Designing a nanobody against a Halosimplex DUF7344 protein

The target was a DUF7344 domain-containing protein from Halosimplex, or possibly one domain of it: MTVDDEDELDTAFELLADRRRRAVVEFLRAAPRGALELPALVDAVATECEADPDALASSLHHRHLPKLDDAGVVEFDREEGVVSYDSHPLVERCLDVAQSYRSDQWMHRSSKSD

The starting binder was this nanobody, numbered sequentially along its chain: EVQLVESGGGLVQPGGSLRLSCAASGRTDNTRLLGWFRQAPGKGRELVASIRRHIGSTYYPDSVEGRFTISRDNAKRMVYLQMNSLRAEDTAVYYCAAETKLPDGSLEDYWGQGTQVTVSS

Co-folded model of the target and the binder:
């Protein structure tokens, strides 16, 4: 069954509305061969998001990773404890825009502080 | 509380290359973004490259895309800018910068003293 473009956008925006899910995809995208073991992923995301690692491990395992996996953005191998990233052009475009925005805000703030 | 010291600037011919280095010291724990800005005489300060400290994703404006490459080595507290295919319009003072989140949640920027890059025949 073909998914409507608007449905794909709704799914992508909903997935990316959470900073923890964005960080998951960004770390996996940057990882060698696009994969990280769950403990390493938890540590990276907790540092980036300034989150409690124990609470984050629980929410990633039970909520965020299953959500990303169900949408086909990541593959969560519970048996091996590995999360891997499949290329996802729409999600990648959205994350690129977010990166561009951060850099624009930095430049704008640096100009005004003069 | 963050100190940044640039090096590697100089005089280079058009089409040449330079590699800038930036040594960071002090309290770098909460640095979110690292980057390079430049300022030519009589012009405003312009961001030319940024890198997210932990994730490592990068950003470049169109004016330098494909020619400049930012990288960092978090263990050594170093940020680098590889500049290739240099043009006269790249002549500027280049500044290393760090965006840091303070304990109260506000953002503060730290700057190096700058290093001169001159692209001339």
């Amino acid at each position: 069954m073909t998914v409507d473009d608007e449905d794909e956008l709704d799914t992508a925006f909903e997935l990316l509305a959470d900073r923890r899910r964005r960080a998951v995809v960004e770390f996996l995208r940057a990882a060698p061969r696009g994969a990280l073991e769950l403990p390493a992923l938890v540590d990276a995301v907790a540092t980036e998001c300034e989150a409690d690692p124990d609470a984050l491990a629980s929410s990633l395992h039970h909520r965020h990773l299953p959500k990303l996996d169900d949408a086909g953005v990541v593959e969560f191998d519970r048996e091996e404890g590995v999360v891997s990233y499949d290329s996802h052009p729409l999600v990648e475009r959205c994350l690129d825009v977010a990166q561009s925005y951060r850099s624009d805000q930095w430049m704008h703030r640096s100009s005004k502080s003069d | 509380e963050v100190q940044l010291v640039e090096s590697g600037g100089g005089l280079v011919q058009p089409g040449g290359s330079l590699r800038l280095s930036c040594a960071a010291s002090g309290r770098t724990d909460n640095t979110r973004l690292l980057g390079w800005f430049r300022q030519a005489p009589g012009k405003g300060r312009e961001l030319v490259a940024s890198i997210r400290r932990h994730i490592g994703s990068t950003y470049y404006p169109d004016s330098v895309e494909g020619r400049f490459t930012i990288s960092r080595d978090n263990a050594k507290r170093m940020v680098y800018l590889q500049m290739n295919s240099l043009r006269a319009e790249d002549t500027a003072v280049y500044y290393c910068a760090a965006e840091t989140k303070l304990p109260d949640g506000s953002l503060e920027d730290y700057w190096g003293q700058g290093t001169q890059v001159t692209v001339s025949s």

All structures and outcomes here were computed rather than measured, so every statement about binding is a prediction.

The first mutant was R52T, in the binder's CDR2. R52 formed salt bridges with the target's E26 and E48 and lay against its Q99 and R102. Variant R52T was predicted to behave as a severely compromised binder. Threonine only grazed Q99 and R102, and the salt bridges were gone. A short, neutral side chain probably could neither reach nor complement those glutamates.

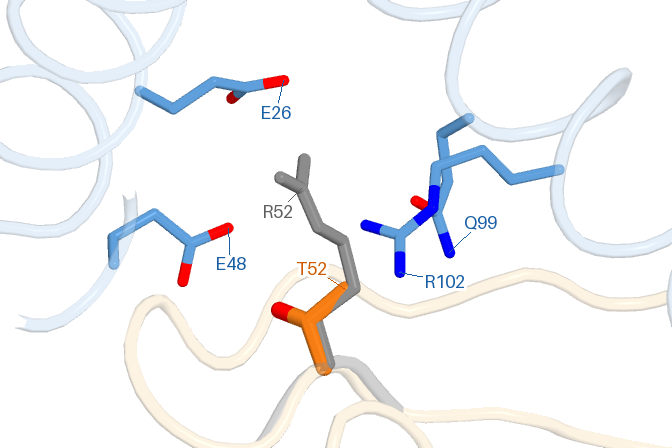
R52T near the target's E26, E48, Q99 and R102, with the old side chain gray, the new one orange and target residues blue. Throughout, dashed lines are the polar contacts of just the one model drawn; some don't hold up in repeat predictions, and the text doesn't count them.

Y59R changed a CDR2 tyrosine that rested on the target's S100 and S103. With Y59R installed, the binder was expected to prove far inferior to the starting design. Arginine made a hydrogen bond to S100 but let go of S103. This polar, uncharged patch of helix may be a poor home for a charged side chain.

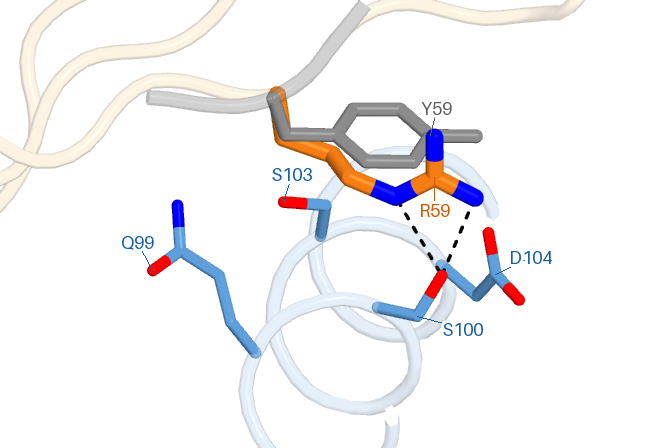
Y59R beside the target's Q99, S100, S103 and D104.

G35E replaced a CDR1 glycine that just brushed the target's W106. The G35E variant was predicted to bind much less avidly than the starting design. No reliable bound arrangement emerged, so there were no new contacts to read. Glycine may leave room for the target's tryptophan that a larger side chain would take away.

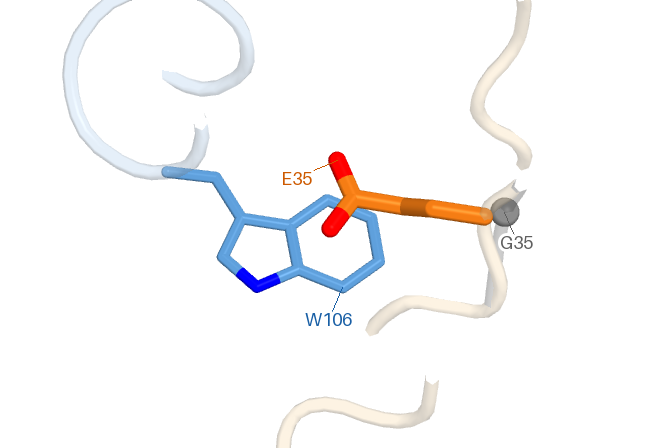
G35E laid onto the earlier design's pose, with the target's W106.

R52K returned to the binder arginine that paired with the target's E26 and E48. Variant R52K was modelled as a compromised binder, though less badly than R52T. Lysine kept the E26 salt bridge and hydrogen-bonded to the target's Q99, but lost E48. Positive charge apparently did part of the job, while arginine's longer reach and broader tip could engage both glutamates.

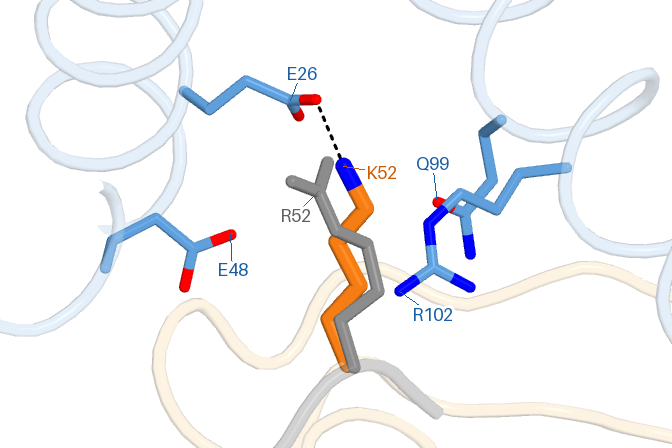
R52K among the target's E26, E48, Q99 and R102.

I55T+Y59L combined two CDR2 edits. The binder's I55 sat against the target's E26, F27 and E48, and its Y59 against S100 and S103. With both installed, the binder was predicted to be far inferior to the starting design. The complex could not be modelled with confidence. Lost nonpolar contact with F27 might have mattered, but the blame could not be assigned to either edit.

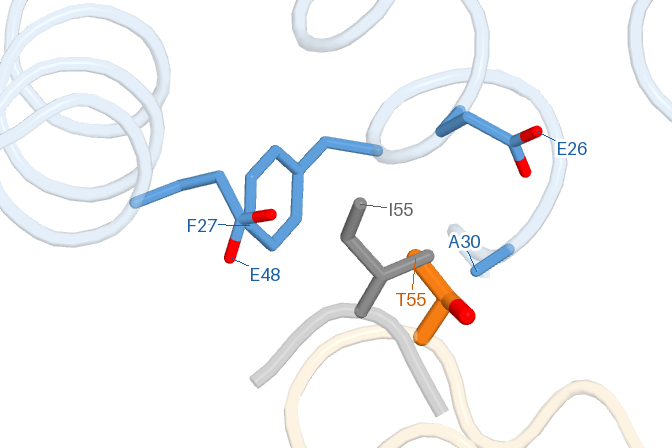
The I55T edit of I55T+Y59L, with the target's E26, F27, A30 and E48.

S50R changed a CDR2 serine that hydrogen-bonded to the target's S103 and touched W106. The S50R variant was expected to bind far less avidly than the starting design. Its position on the target was uncertain. Serine lay close against the target's helix, where arginine was probably too large to fit.

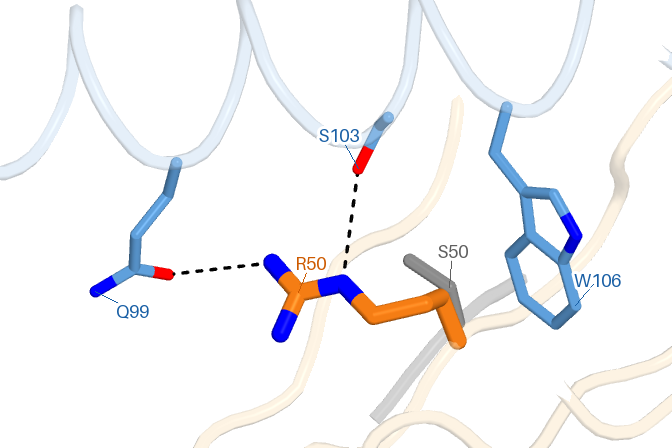
S50R facing the target's Q99, S103 and W106.

S57R altered another CDR2 serine, one in only faint contact with the target's E26 and Q99. Variant S57R was predicted to behave as an improved binder, and it became the best design so far. Arginine formed salt bridges with the target's E26, E92 and D96, lay along L95 and Q99, and made a backbone hydrogen bond to Q99. Reaching this acidic cluster seemingly outweighed both the nearby positive charge of the target's R29 and the loss of the bridge from the binder's R52 to E26.

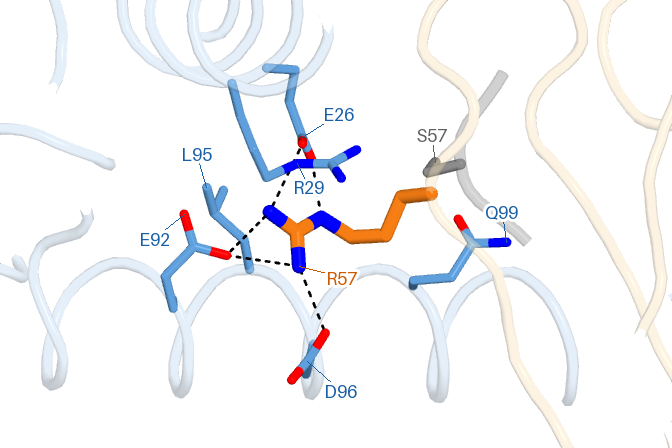
S57R with the target's E26, R29, E92, L95, D96 and Q99.

L34W+D109E was built on the S57R design. The binder's L34, in CDR1, hardly met the target's W106, while its D109, in CDR3, hydrogen-bonded to W106 and S110 and formed a salt bridge with the target's R109. With this pair installed, the binder was expected to prove far inferior. No trustworthy complex was found. Tryptophan might have disturbed the nanobody's core, but this mutant could not separate the two edits.

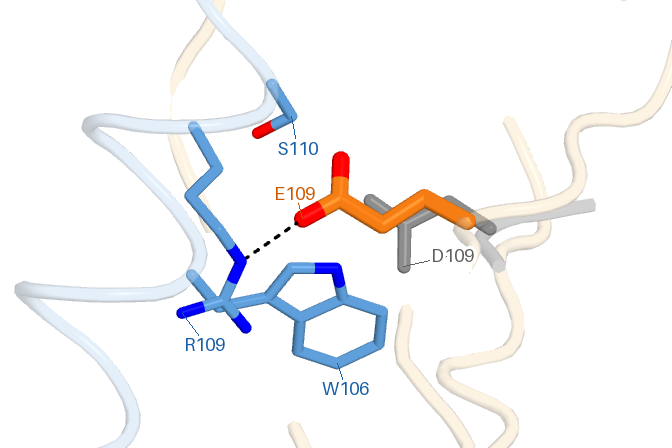
The D109E edit of L34W+D109E, with the target's W106, R109 and S110.

D109E alone lengthened that same binder aspartate, the partner of the target's W106, R109 and S110. The D109E variant was predicted to bind much less avidly than the best design so far. Glutamate retained only the hydrogen bond to S110. The charge was unchanged, so the extra carbon probably pushed the carboxylate out of register with W106 and R109.

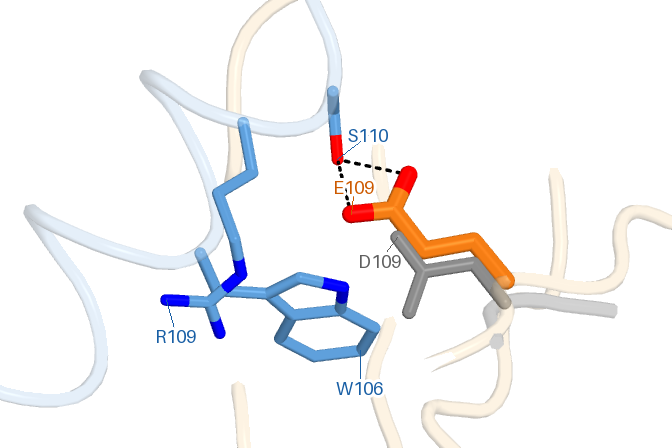
D109E next to the target's W106, R109 and S110.

L33M changed a CDR1 leucine that leaned on the target's W106. Variant L33M was modelled as an improved binder and was carried forward alongside S57R. Methionine stayed on W106 and also reached the target's R102. Its longer, flexible chain likely covered more of the helix while remaining a good nonpolar partner for the tryptophan ring.

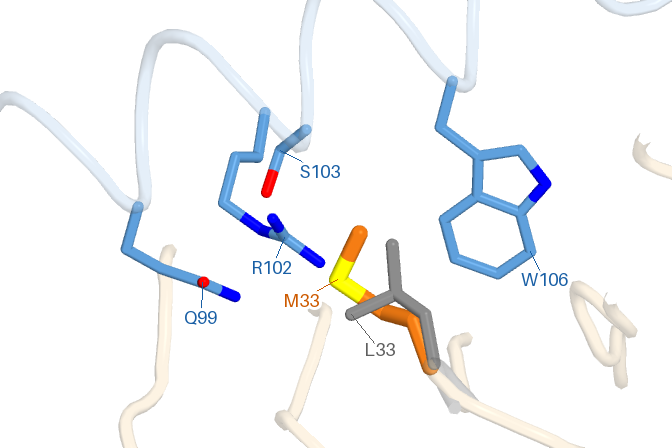
L33M with the target's Q99, R102, S103 and W106.

Y59P revisited the binder tyrosine lying on the target's S100 and S103. With Y59P installed, the binder was predicted to be far inferior to the best design so far. Proline made only glancing contact with the target's D96, Q99 and S100, and the binder's S50 and R52 lost their hold on Q99. Proline may have both left a gap and distorted the strand supporting CDR2.

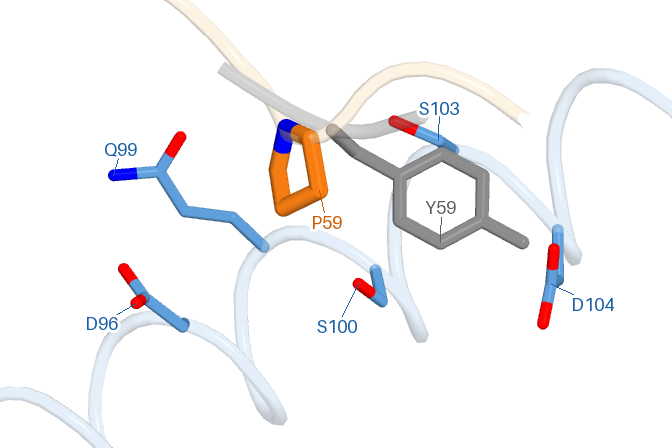
Y59P near the target's D96, Q99, S100, S103 and D104.

Y59E put an acid in place of the same tyrosine, opposite the target's S100 and S103. The Y59E variant was expected to bind far less avidly than the best design so far. Glutamate touched the target's Q99 and S103 and hydrogen-bonded to S100, but the binder's R57 lost its salt bridge to the target's E92. As with arginine here, a new hydrogen bond apparently did not repay the cost of introducing a charge.

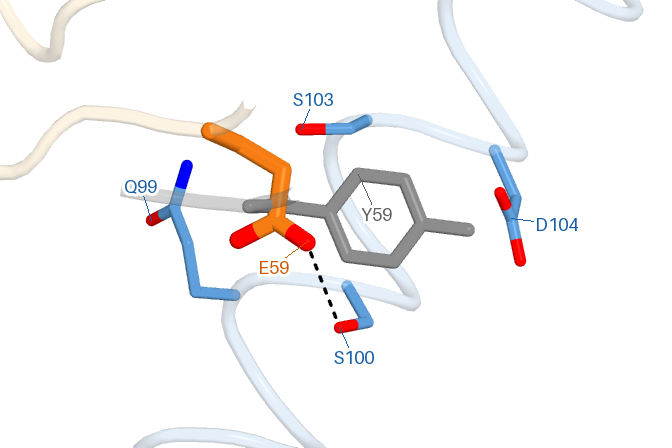
Y59E beside the target's Q99, S100, S103 and D104.

H54R+L107F edited two binder loops. H54, in CDR2, touched the target's F27, and L107, in CDR3, touched its R109. The variant was predicted to behave as an improved binder, so both edits joined S57R and L33M in the best design so far. R54 lay against the target's F27, T47 and E48, formed a salt bridge with E48 and hydrogen-bonded to the backbone of A44. F107 scarcely reached R109. The contacts suggested that arginine contributed more, but neither edit was tested alone.

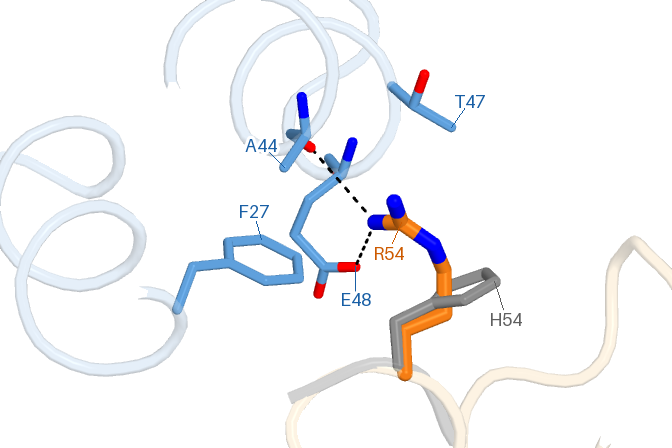
The H54R edit of H54R+L107F, with the target's F27, A44, T47 and E48.

Y59N replaced the binder's tyrosine, which by now contacted the target's Q99 as well as S100 and S103. With Y59N installed, the binder was expected to prove roughly equivalent, and the best design so far kept Y59. Asparagine preserved these contacts, although the binder's R54 and R57 each lost a hydrogen bond. An aromatic ring thus seemed dispensable, provided the replacement was polar and uncharged.

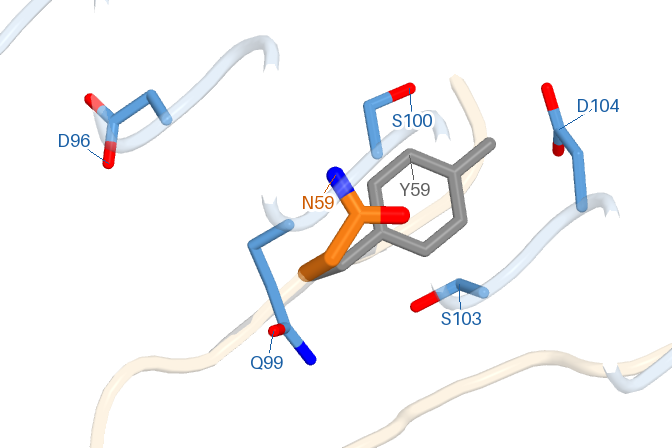
Y59N with the target's D96, Q99, S100, S103 and D104.

R57I changed the binder arginine that bridged to the target's E26, E92 and D96 and lay along R29, L95 and Q99. The R57I variant was predicted to bind much less avidly than the best design so far. Isoleucine touched only E26 and Q99. The binder's R52 regained its bridge to E26, apparently without making up the loss. Together with S57R, this suggested that the position needed length and positive charge.

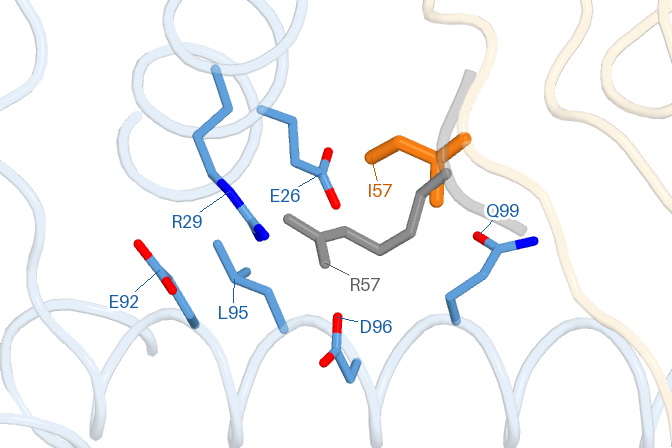
R57I facing the target's E26, R29, E92, L95, D96 and Q99.

G35R+R52N changed the binder glycine at the edge of the target's W106 and the arginine that now paired with E48 and touched Q99. This variant was modelled as a severely compromised binder. It gave no dependable pose. Crowding at position 35 and loss of charge at 52 both fitted earlier mutants, but their shares could not be told apart.

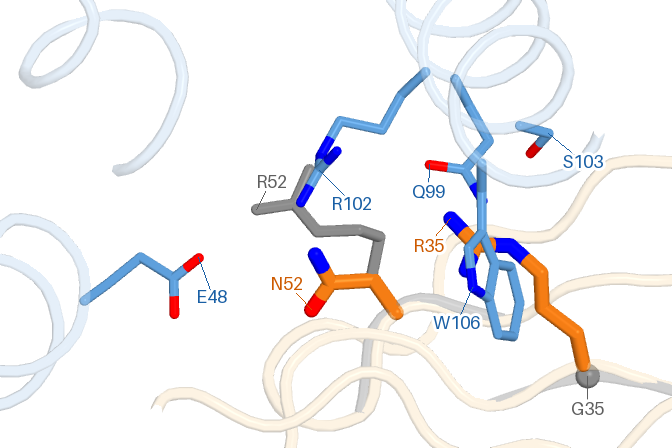
G35R+R52N laid onto the earlier design's pose, with the target's E48, Q99, R102, S103 and W106.

S50G removed the binder side chain that now hydrogen-bonded to both Q99 and S103 on the target. With S50G installed, the binder was expected to prove far inferior to the best design so far. Glycine made no lasting contact, and the binder's R54 lost its hydrogen bond to the target's A44. Taken with S50R, this pointed to a site needing a small side chain that can hydrogen-bond.

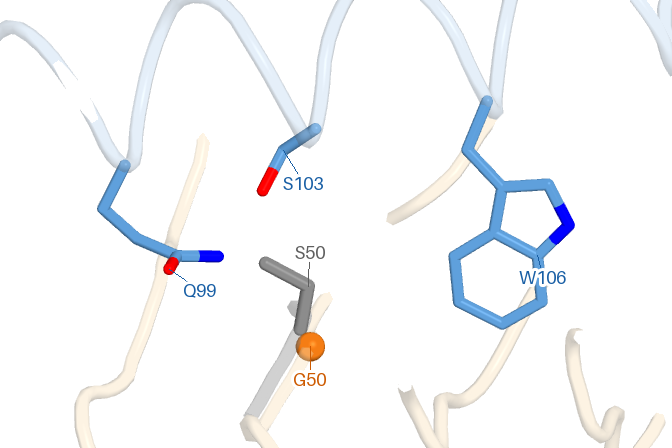
S50G near the target's Q99, S103 and W106.

D109A trimmed the binder aspartate that engaged the target's W106, R109 and S110. The D109A variant was predicted to bind less avidly than the best design so far. Alanine only skimmed W106 and S110, and the lost polar contacts probably outweighed a new salt bridge from the binder's R32 to the target's E50. The predicted loss was milder than for D109E on an earlier design, which the contacts did not explain.

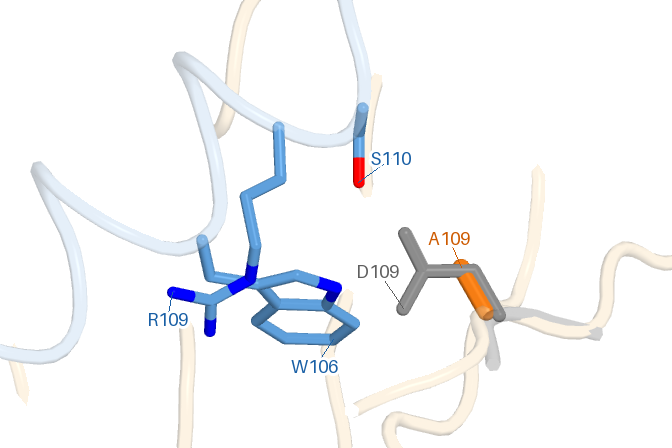
D109A with the target's W106, R109 and S110.

The best design overall carried L33M+H54R+S57R+L107F. It had a confidently modelled interface and was predicted to bind far better than the start: EVQLVESGGGLVQPGGSLRLSCAASGRTDNTRMLGWFRQAPGKGRELVASIRRRIGRTYYPDSVEGRFTISRDNAKRMVYLQMNSLRAEDTAVYYCAAETKLPDGSFEDYWGQGTQVTVSS

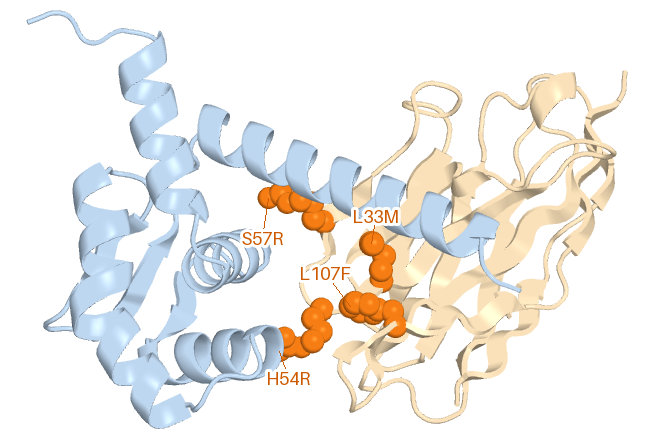
The whole final complex, with the target pale blue, the binder pale orange and side chains that differ from the start as orange spheres.

Against this target, the predictions favored long, positive CDR2 side chains facing the acidic residues. The binder's R57 served the target's E26, E92 and D96, while R52 and R54 met E48, although R54 was only tested together with F107. Shorter or neutral residues at binder positions 52 and 57 were disfavored, and even lysine fell short at 52.

Around the target's W106, the predictions favored a close nonpolar fit, with methionine at binder position 33 and glycine retained at 35. The binder's framework residues F37 and L47 also covered W106, but were never varied. Along the same helix, the preferred binder residues were serine at 50 for the target's Q99 and S103, tyrosine or asparagine at 59 for Q99, S100 and S103, and aspartate at 109 for W106, R109 and S110. The changes to avoid, by these predictions, were large charged residues at binder positions 35 and 50, glycine at 50, a charge or proline at 59, and a longer or shorter side chain at 109.